# Nanobody swaps against a DUF448 domain-containing protein

Target, a DUF448 domain-containing protein from the Terrabacteria group: MTKKVPIRTCIACRASSDKRTLVRFVCGADGVVALDASGKMAGRGAYVCADEACFAKACEKRLLGGRLRTKVGNDDYERLRADFDAYMRTSSAASAGDR

Starting nanobody, numbered sequentially: QVQLQESGGGLVQAGGSLRLSCAASGNIRSFYSMGWYRQAPGKEREFVAAIFYGDGTLYADSVKGRFTISRDNAKNTVYLQMNSLKPEDTAVYYCASLDGIYWGQGTQVTVSS

In silico complex, binder last:
Amino acid sequence: MTKKVPIRTCIACRASSDKRTLVRFVCGADGVVALDASGKMAGRGAYVCADEACFAKACEKRLLGGRLRTKVGNDDYERLRADFDAYMRTSSAASAGDR
Amino acid sequence: QVQLQESGGGLVQAGGSLRLSCAASGNIRSFYSMGWYRQAPGKEREFVAAIFYGDGTLYADSVKGRFTISRDNAKNTVYLQMNSLKPEDTAVYYCASLDGIYWGQGTQVTVSS
Repeated sequence: MTKKVPIRTCIACRASSDKRTLVRFVCGADGVVALDASGKMAGRGAYVCADEACFAKACEKRLLGGRLRTKVGNDDYERLRADFDAYMRTSSAASAGDR
Repeated sequence: QVQLQESGGGLVQAGGSLRLSCAASGNIRSFYSMGWYRQAPGKEREFVAAIFYGDGTLYADSVKGRFTISRDNAKNTVYLQMNSLKPEDTAVYYCASLDGIYWGQGTQVTVSS
């Protein structure tokens, strides 16, 4: 019997994790929101498709603060956009070498 | 202004280890998401490892399990521990901010067979 992975939904487009790859964001103990590249950070998560359109919508509509129950300002979104873009580049490069 | 300085490169035999350091100075409040890249002669620069705010990490598959990125916020320094080195790891290693704005000058790593 295989262990079930919880199904998560994208906060921007509502797609589920069984159909789309999602990126996790967490609010750390210090109240600062971070991209959780390892998936192992403790805390409440917000999920966005690994896709520029969904992340752009999350930023435009400022969706992270409500889901994570913390204030997320313009500087935070700029930092997270840079981290999201880096994550998209590096996760693609990392998987290209797994043969 | 942020300035990045790599150190710790050198010549090492295959199977050996090196620890690279990247010291940051200047206005570093946006410093927390950093990466290591490398470029061998005649090749394009490639991603090696990243450390994000909150210490989430990501590695290129070619180095996963052998390299470890870490940081010491008190020293404003990011490290790359490189174990089980192979000749194909020979390159100039650069640290950089993940937004691509700030780059160090690079440190040479040479792995002999």

Every structure and outcome here was a computed view of the interface, and none was measured at the bench.

## Design 1: p.Tyr53Val

The predicted affinity flag for p.Tyr53Val was flat. In the binder's CDR2 loop, Tyr53 had hydrogen-bonded to target Asp30 and rested against Val32 and Ala34. Valine only grazed target Ala34, Leu35, Arg79 and Asp83, suggesting that the tyrosine's hydrogen bond contributed little. The starting sequence remained the parent, the best design so far.

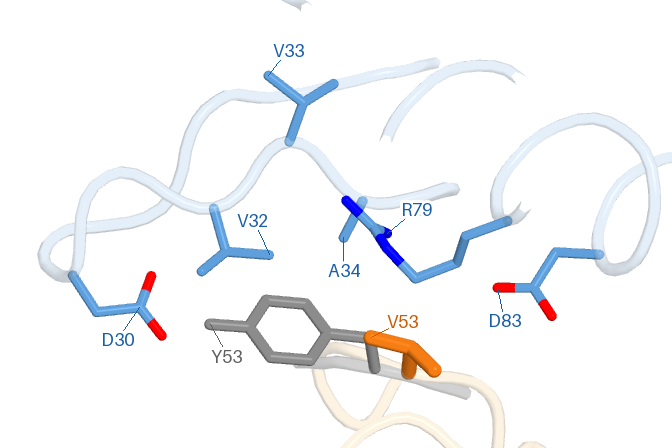
The p.Tyr53Val swap near target Asp30, Val32 and Ala34, with the old side chain gray, the new one orange and target residues blue. Each close-up shows one of several predicted models, with close polar atoms joined by dashes; the text follows the consensus of the predictions, so the two can differ.

## Design 2: p.Asp55Gly

When p.Asp55Gly was modeled, the complex was destabilized. Neither residue at this CDR2 position held a lasting contact with the target, yet the binder shifted. Glycine may have loosened the loop by allowing more backbone conformations. The swap was dropped.

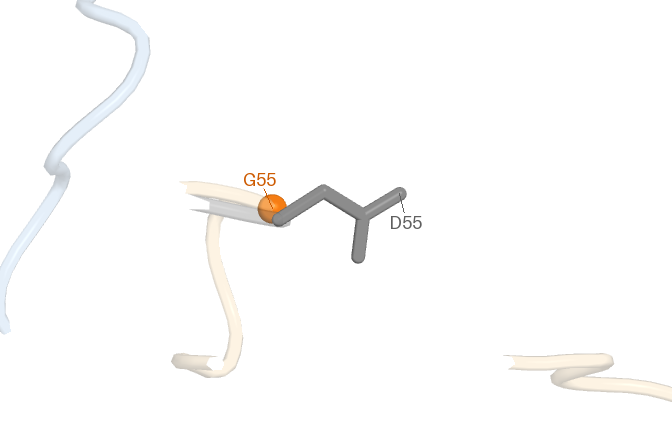
The p.Asp55Gly swap, with the old binder overlaid on the new pose and no target residue near enough to draw.

## Design 3: p.Phe52Trp

Following p.Phe52Trp, the target was predicted to be bound better than by the parent. Phe52 in CDR2 had lain against target Ala37, Asp83 and Tyr87. Tryptophan kept these contacts, reached Leu35 and hydrogen-bonded to the Asp83 backbone. Its larger ring system and NH donor plausibly explained the gain, and this design became the parent.

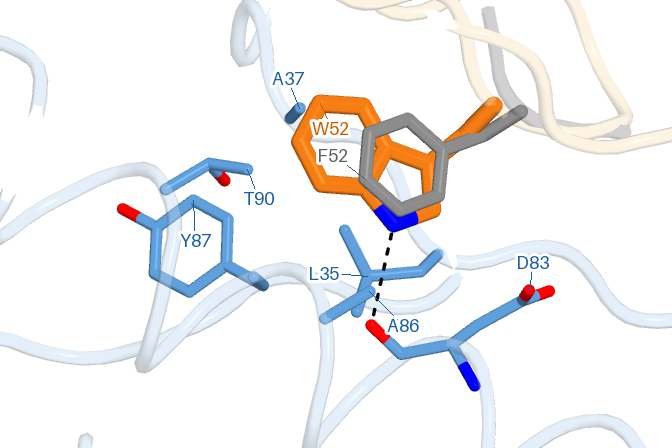
The p.Phe52Trp swap among target Leu35, Ala37, Asp83 and Tyr87.

## Design 4: p.Gly54Arg and p.Tyr59Met

The computed verdict on p.Gly54Arg with p.Tyr59Met, both in CDR2, was a large loss. Gly54 had skimmed target Ala34 and Met41, whereas arginine pressed against both and formed a salt bridge with Asp30. Binder position 59 lost its faint contact with target Ala94, and binder Leu58 left target Ser91. These changes did not readily explain so large a drop. Neither swap was kept.

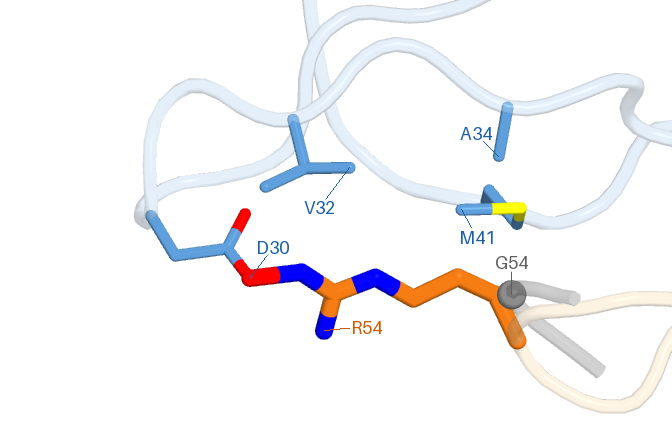
The p.Gly54Arg swap beside target Asp30, Ala34 and Met41.

## Design 5: p.Tyr53Phe and p.Leu98Tyr

Pairing p.Tyr53Phe with p.Leu98Tyr greatly weakened predicted affinity. In the parent, Tyr53 leaned on target Val32, while Leu98 in CDR3 sat against target Ala86 and made a backbone hydrogen bond to Arg89. The variant could not be placed reliably and was discarded. Tyrosine might have crowded the target helix, but neither swap was tested alone.

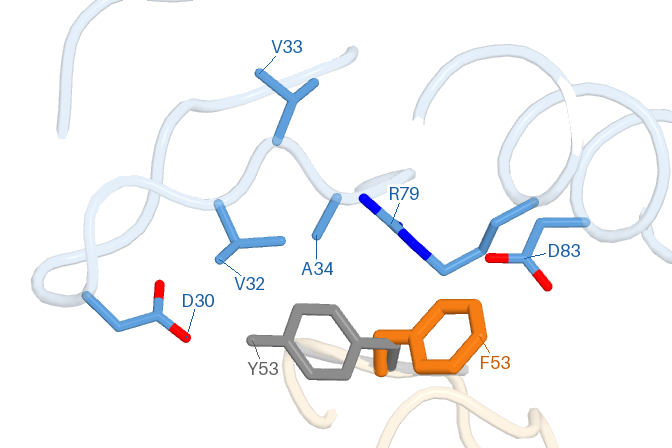
The p.Tyr53Phe swap, overlaid on the earlier pose, near target Asp30, Val32 and Arg79.

## Design 6: p.Tyr53Arg and p.Asp99Tyr

Here p.Tyr53Arg and p.Asp99Tyr sharply lowered predicted binding. One swap put a charge where the binder had met hydrophobic target Val32, and the other removed a CDR3 carboxylate lying near target Arg89. Either could have hurt, and no dependable pose emerged to distinguish them. The parent stood.

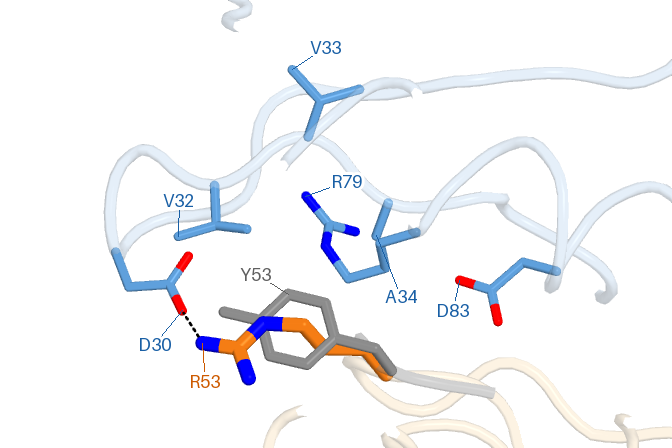
The p.Tyr53Arg swap near target Asp30, Val32 and Arg79.

## Design 7: p.Tyr53Val and p.Thr57Tyr

For p.Tyr53Val with p.Thr57Tyr, the predicted affinity flag stayed about level. Binder position 53 traded target Val32 for Arg79. Also in CDR2, Thr57 had brushed target Ala37 and Ser38, while the longer tyrosine lay against Ser38 and hydrogen-bonded to Lys40. The added contacts brought no clear benefit, so the parent was retained.

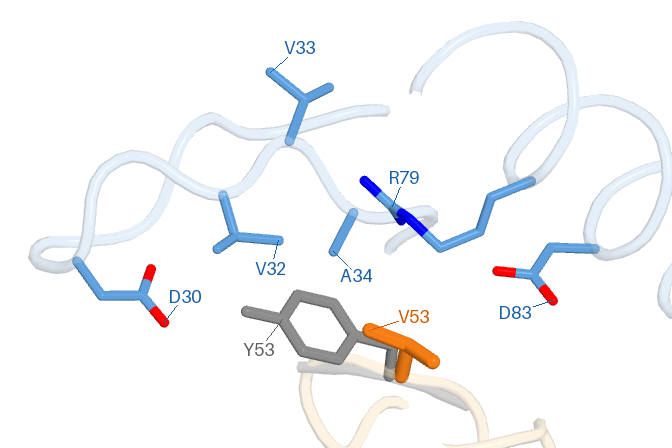
The p.Tyr53Val swap with target Val32, Arg79 and Asp83.

## Design 8: p.Asp99Asn

When p.Asp99Asn was modeled, the complex was strongly destabilized. Binder Asp99 had made only glancing contact with target Arg89, and asparagine held no stable contact. Because the swap preserved size while removing charge, a lost electrostatic attraction was a reasonable inference, although the contact alone seemed too slight to explain the drop. Asp99 stayed.

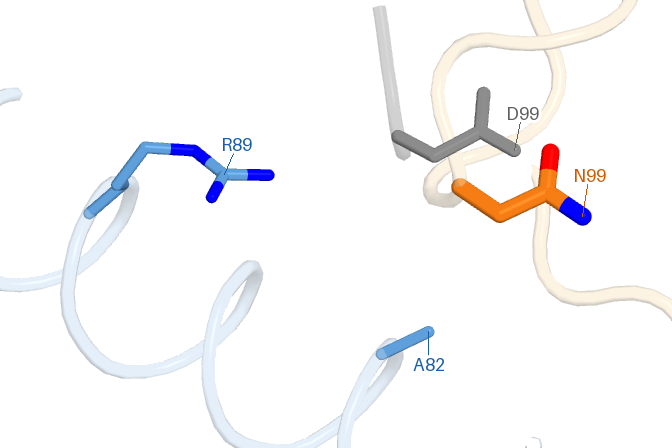
The p.Asp99Asn swap near target Ala82 and Arg89.

## Design 9: p.Ser33His and p.Gly54Ile

Following p.Ser33His and p.Gly54Ile, binding was expected to be far worse than the parent's. Ser33 in CDR1 had hydrogen-bonded to target Asp83, and binder Gly54 had lightly touched target Ala34 and Met41. The variant had no trustworthy placement. Added bulk at either small residue might have obstructed the fit, and both swaps were dropped.

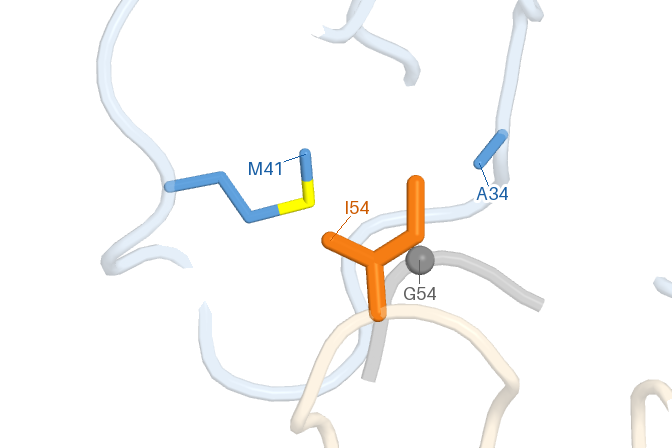
The p.Gly54Ile swap beside target Ala34 and Met41.

## Design 10: p.Gly56Ser and p.Leu58Gln

The computed verdict on p.Gly56Ser with p.Leu58Gln was neutral. In CDR2, Ser56 settled against target Ala37 and Ser38, which glycine had scarcely reached. Binder Leu58 had covered target Thr90, Ser91 and Ala94, whereas glutamine stayed against Thr90 and hydrogen-bonded to it and Ser91.

The pose moved, bringing binder Tyr53 onto target Met41 and binder Asp99 onto target Ala82. However, binder Ser33 and Trp52 lost their hydrogen bonds to target Asp83, and framework Phe47 left target Ala94. Gains and losses apparently cancelled, and the parent was unchanged.

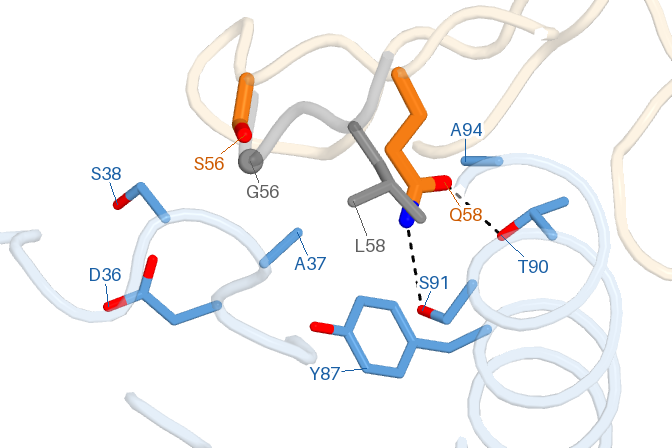
The p.Leu58Gln and p.Gly56Ser swaps with target Ala37, Ser38, Thr90 and Ser91.

## Design 11: p.Leu58Trp and p.Leu98Ile

Combining p.Leu58Trp with p.Leu98Ile severely weakened predicted affinity. Both binder leucines had rested on the helical stretch from target Ala86 to Ala94. Tryptophan's bulk or isoleucine's branching near the backbone might have fitted it poorly, but without a reliable pose the cause stayed open. Both leucines were retained.

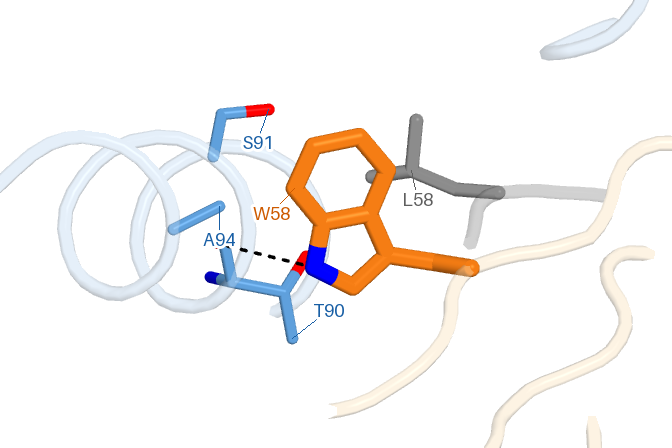
The p.Leu58Trp swap beside target Thr90, Ser91 and Ala94.

## Design 12: p.Tyr53Lys and p.Leu98Ser

Here p.Tyr53Lys and p.Leu98Ser lowered modeled binding steeply. No convincing arrangement of the complex emerged. Charged or small polar side chains had replaced those covering target Val32 and Ala86, so lost hydrophobic packing at either site was a possible cause. The pair was not carried forward.

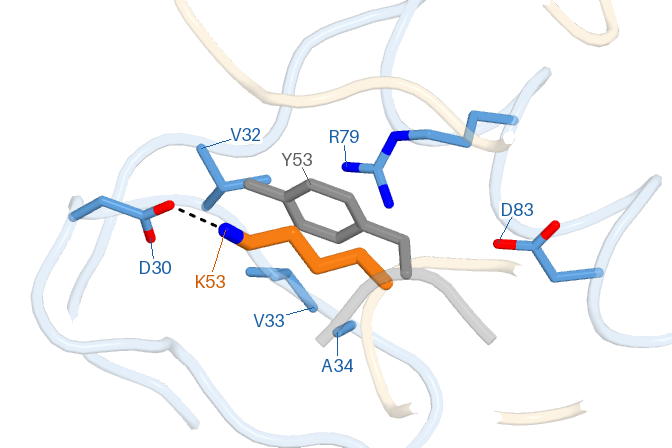
The p.Tyr53Lys swap near target Asp30, Val32 and Arg79.

## Design 13: p.Tyr53Trp and p.Gly56Ser

With p.Tyr53Trp and p.Gly56Ser, the predicted affinity flag went up. Binder Trp53 kept tyrosine's contact with target Val32 and extended its broader ring to Arg79. Where glycine had hardly touched the target, Ser56 hydrogen-bonded to the backbone of target Leu35 and Ala37 and nestled against Asp36, Ala37 and Met41. A small hydroxyl side chain seemed suited to this accessible backbone, though neither swap could be credited alone. This design became the parent.

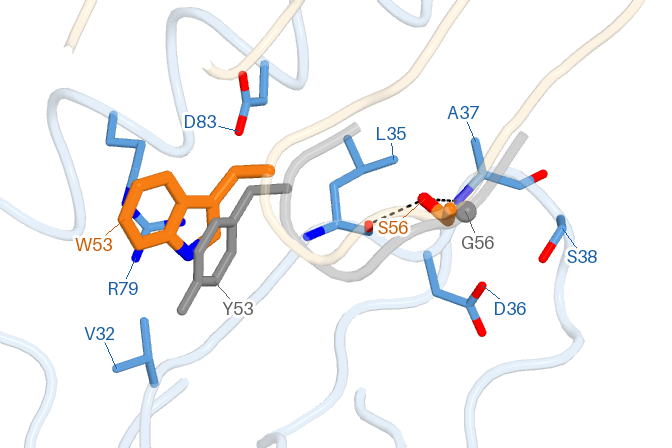
The p.Tyr53Trp and p.Gly56Ser swaps with target Val32, Leu35, Ala37 and Arg79.

## Design 14: p.Trp52Phe and p.Gly100Leu

When p.Trp52Phe and p.Gly100Leu were modeled together, the complex was stabilized. The restored Phe52 gave up target Leu35 and the Asp83 backbone hydrogen bond but picked up Ala86. In CDR3, Leu100 just reached target Arg89, where glycine had held no lasting contact, and binder Leu58 lost target Ala94.

The contacts did not clearly explain the gain. Leucine might have steadied CDR3, or the altered CDR2 might have reduced tryptophan's earlier advantage. Both swaps entered the new parent.

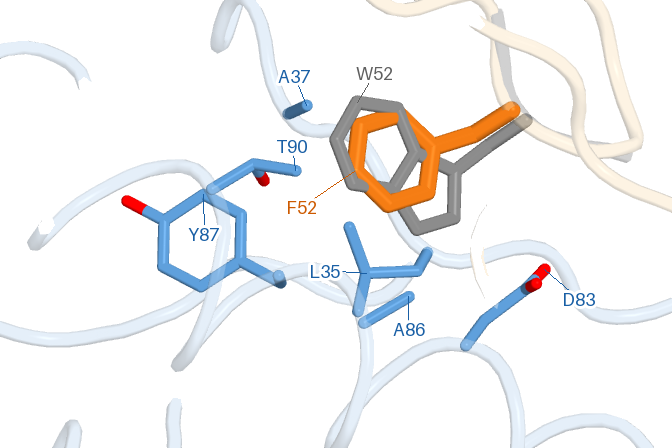
The p.Trp52Phe swap among target Ala37, Asp83, Ala86 and Tyr87.

## Design 15: p.Phe52Trp and p.Asp99Ala

Following p.Phe52Trp and p.Asp99Ala, the target was predicted to be bound less well than by the parent. Binder Trp52 left target Ala86 but regained Leu35 and the Asp83 backbone hydrogen bond, while binder Leu58 recovered target Ala94. Ala99 still grazed target Arg89, now without a negative charge. Design 8 made that charge a suspect, although the swaps were not separated here. Neither was kept.

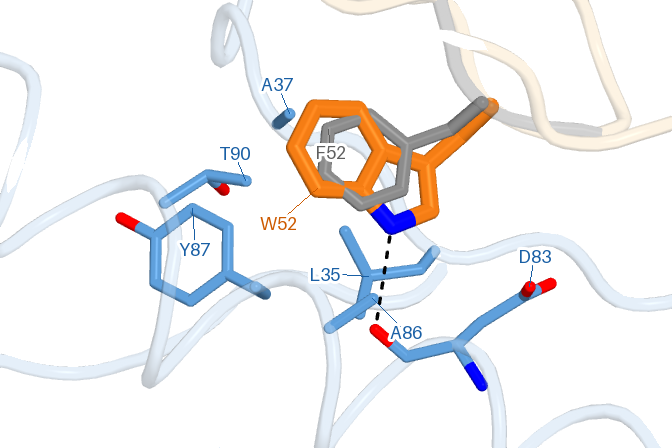
The p.Phe52Trp swap with target Leu35, Asp83, Ala86 and Tyr87.

## Design 16: p.Phe31Trp and p.Ser56Trp

The computed verdict on p.Phe31Trp with p.Ser56Trp was a heavy loss. Phe31 in CDR1 had lain against target Arg79, and binder Ser56 had bonded to the backbone of target Leu35 and Ala37. The variant's pose was uncertain. Tryptophan plausibly overfilled the serine's site, though the CDR1 swap could also have contributed. The parent stood.

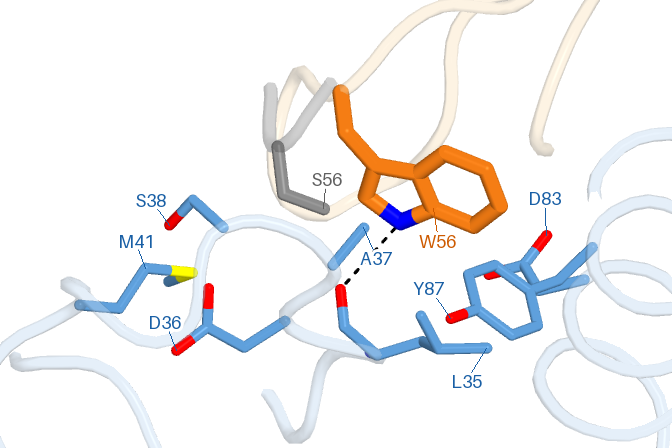
The p.Ser56Trp swap near target Leu35, Asp36, Ala37 and Met41.

## The resulting nanobody

Design 14 was the best overall and was predicted to bind far better than the start, with a confidently modeled interface. It carried p.Tyr53Trp, p.Gly56Ser and p.Gly100Leu, with position 52 back at phenylalanine.

Final sequence: QVQLQESGGGLVQAGGSLRLSCAASGNIRSFYSMGWYRQAPGKEREFVAAIFWGDSTLYADSVKGRFTISRDNAKNTVYLQMNSLKPEDTAVYYCASLDLIYWGQGTQVTVSS

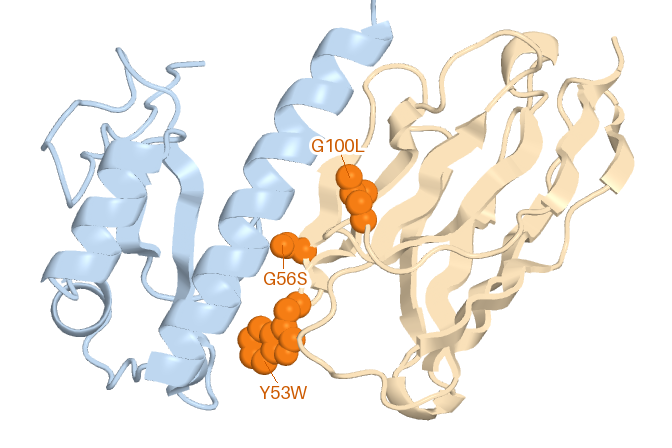
The whole final complex, with the target pale blue, the binder pale orange and side chains that differ from the start as orange spheres.

## What the predictions favored

The predictions favored aromatic CDR2 residues: Phe52 against target Ala37, Asp83, Ala86 and Tyr87, and Trp53 across target Val32, Ala34 and Arg79, with binder Phe31 also meeting Arg79. Small polar residues supplied hydrogen bonds, from binder Ser33 to target Asp83 and from binder Ser56 to the target backbone. Hydrophobic binder Phe47, Leu58 and Leu98 covered the target helix. Aspartate was preferred at binder position 99 despite its slight contact, and Leu100 accompanied a gain without a clear role.

The single swaps to avoid were glycine at binder position 55 and removal of the charge at 99 with asparagine. Bulky residues at 33, 54, 56 or 58, positive charges at 53 and replacements of Leu98 all appeared in designs predicted to be far worse, but only in paired swaps, so those warnings remained tentative.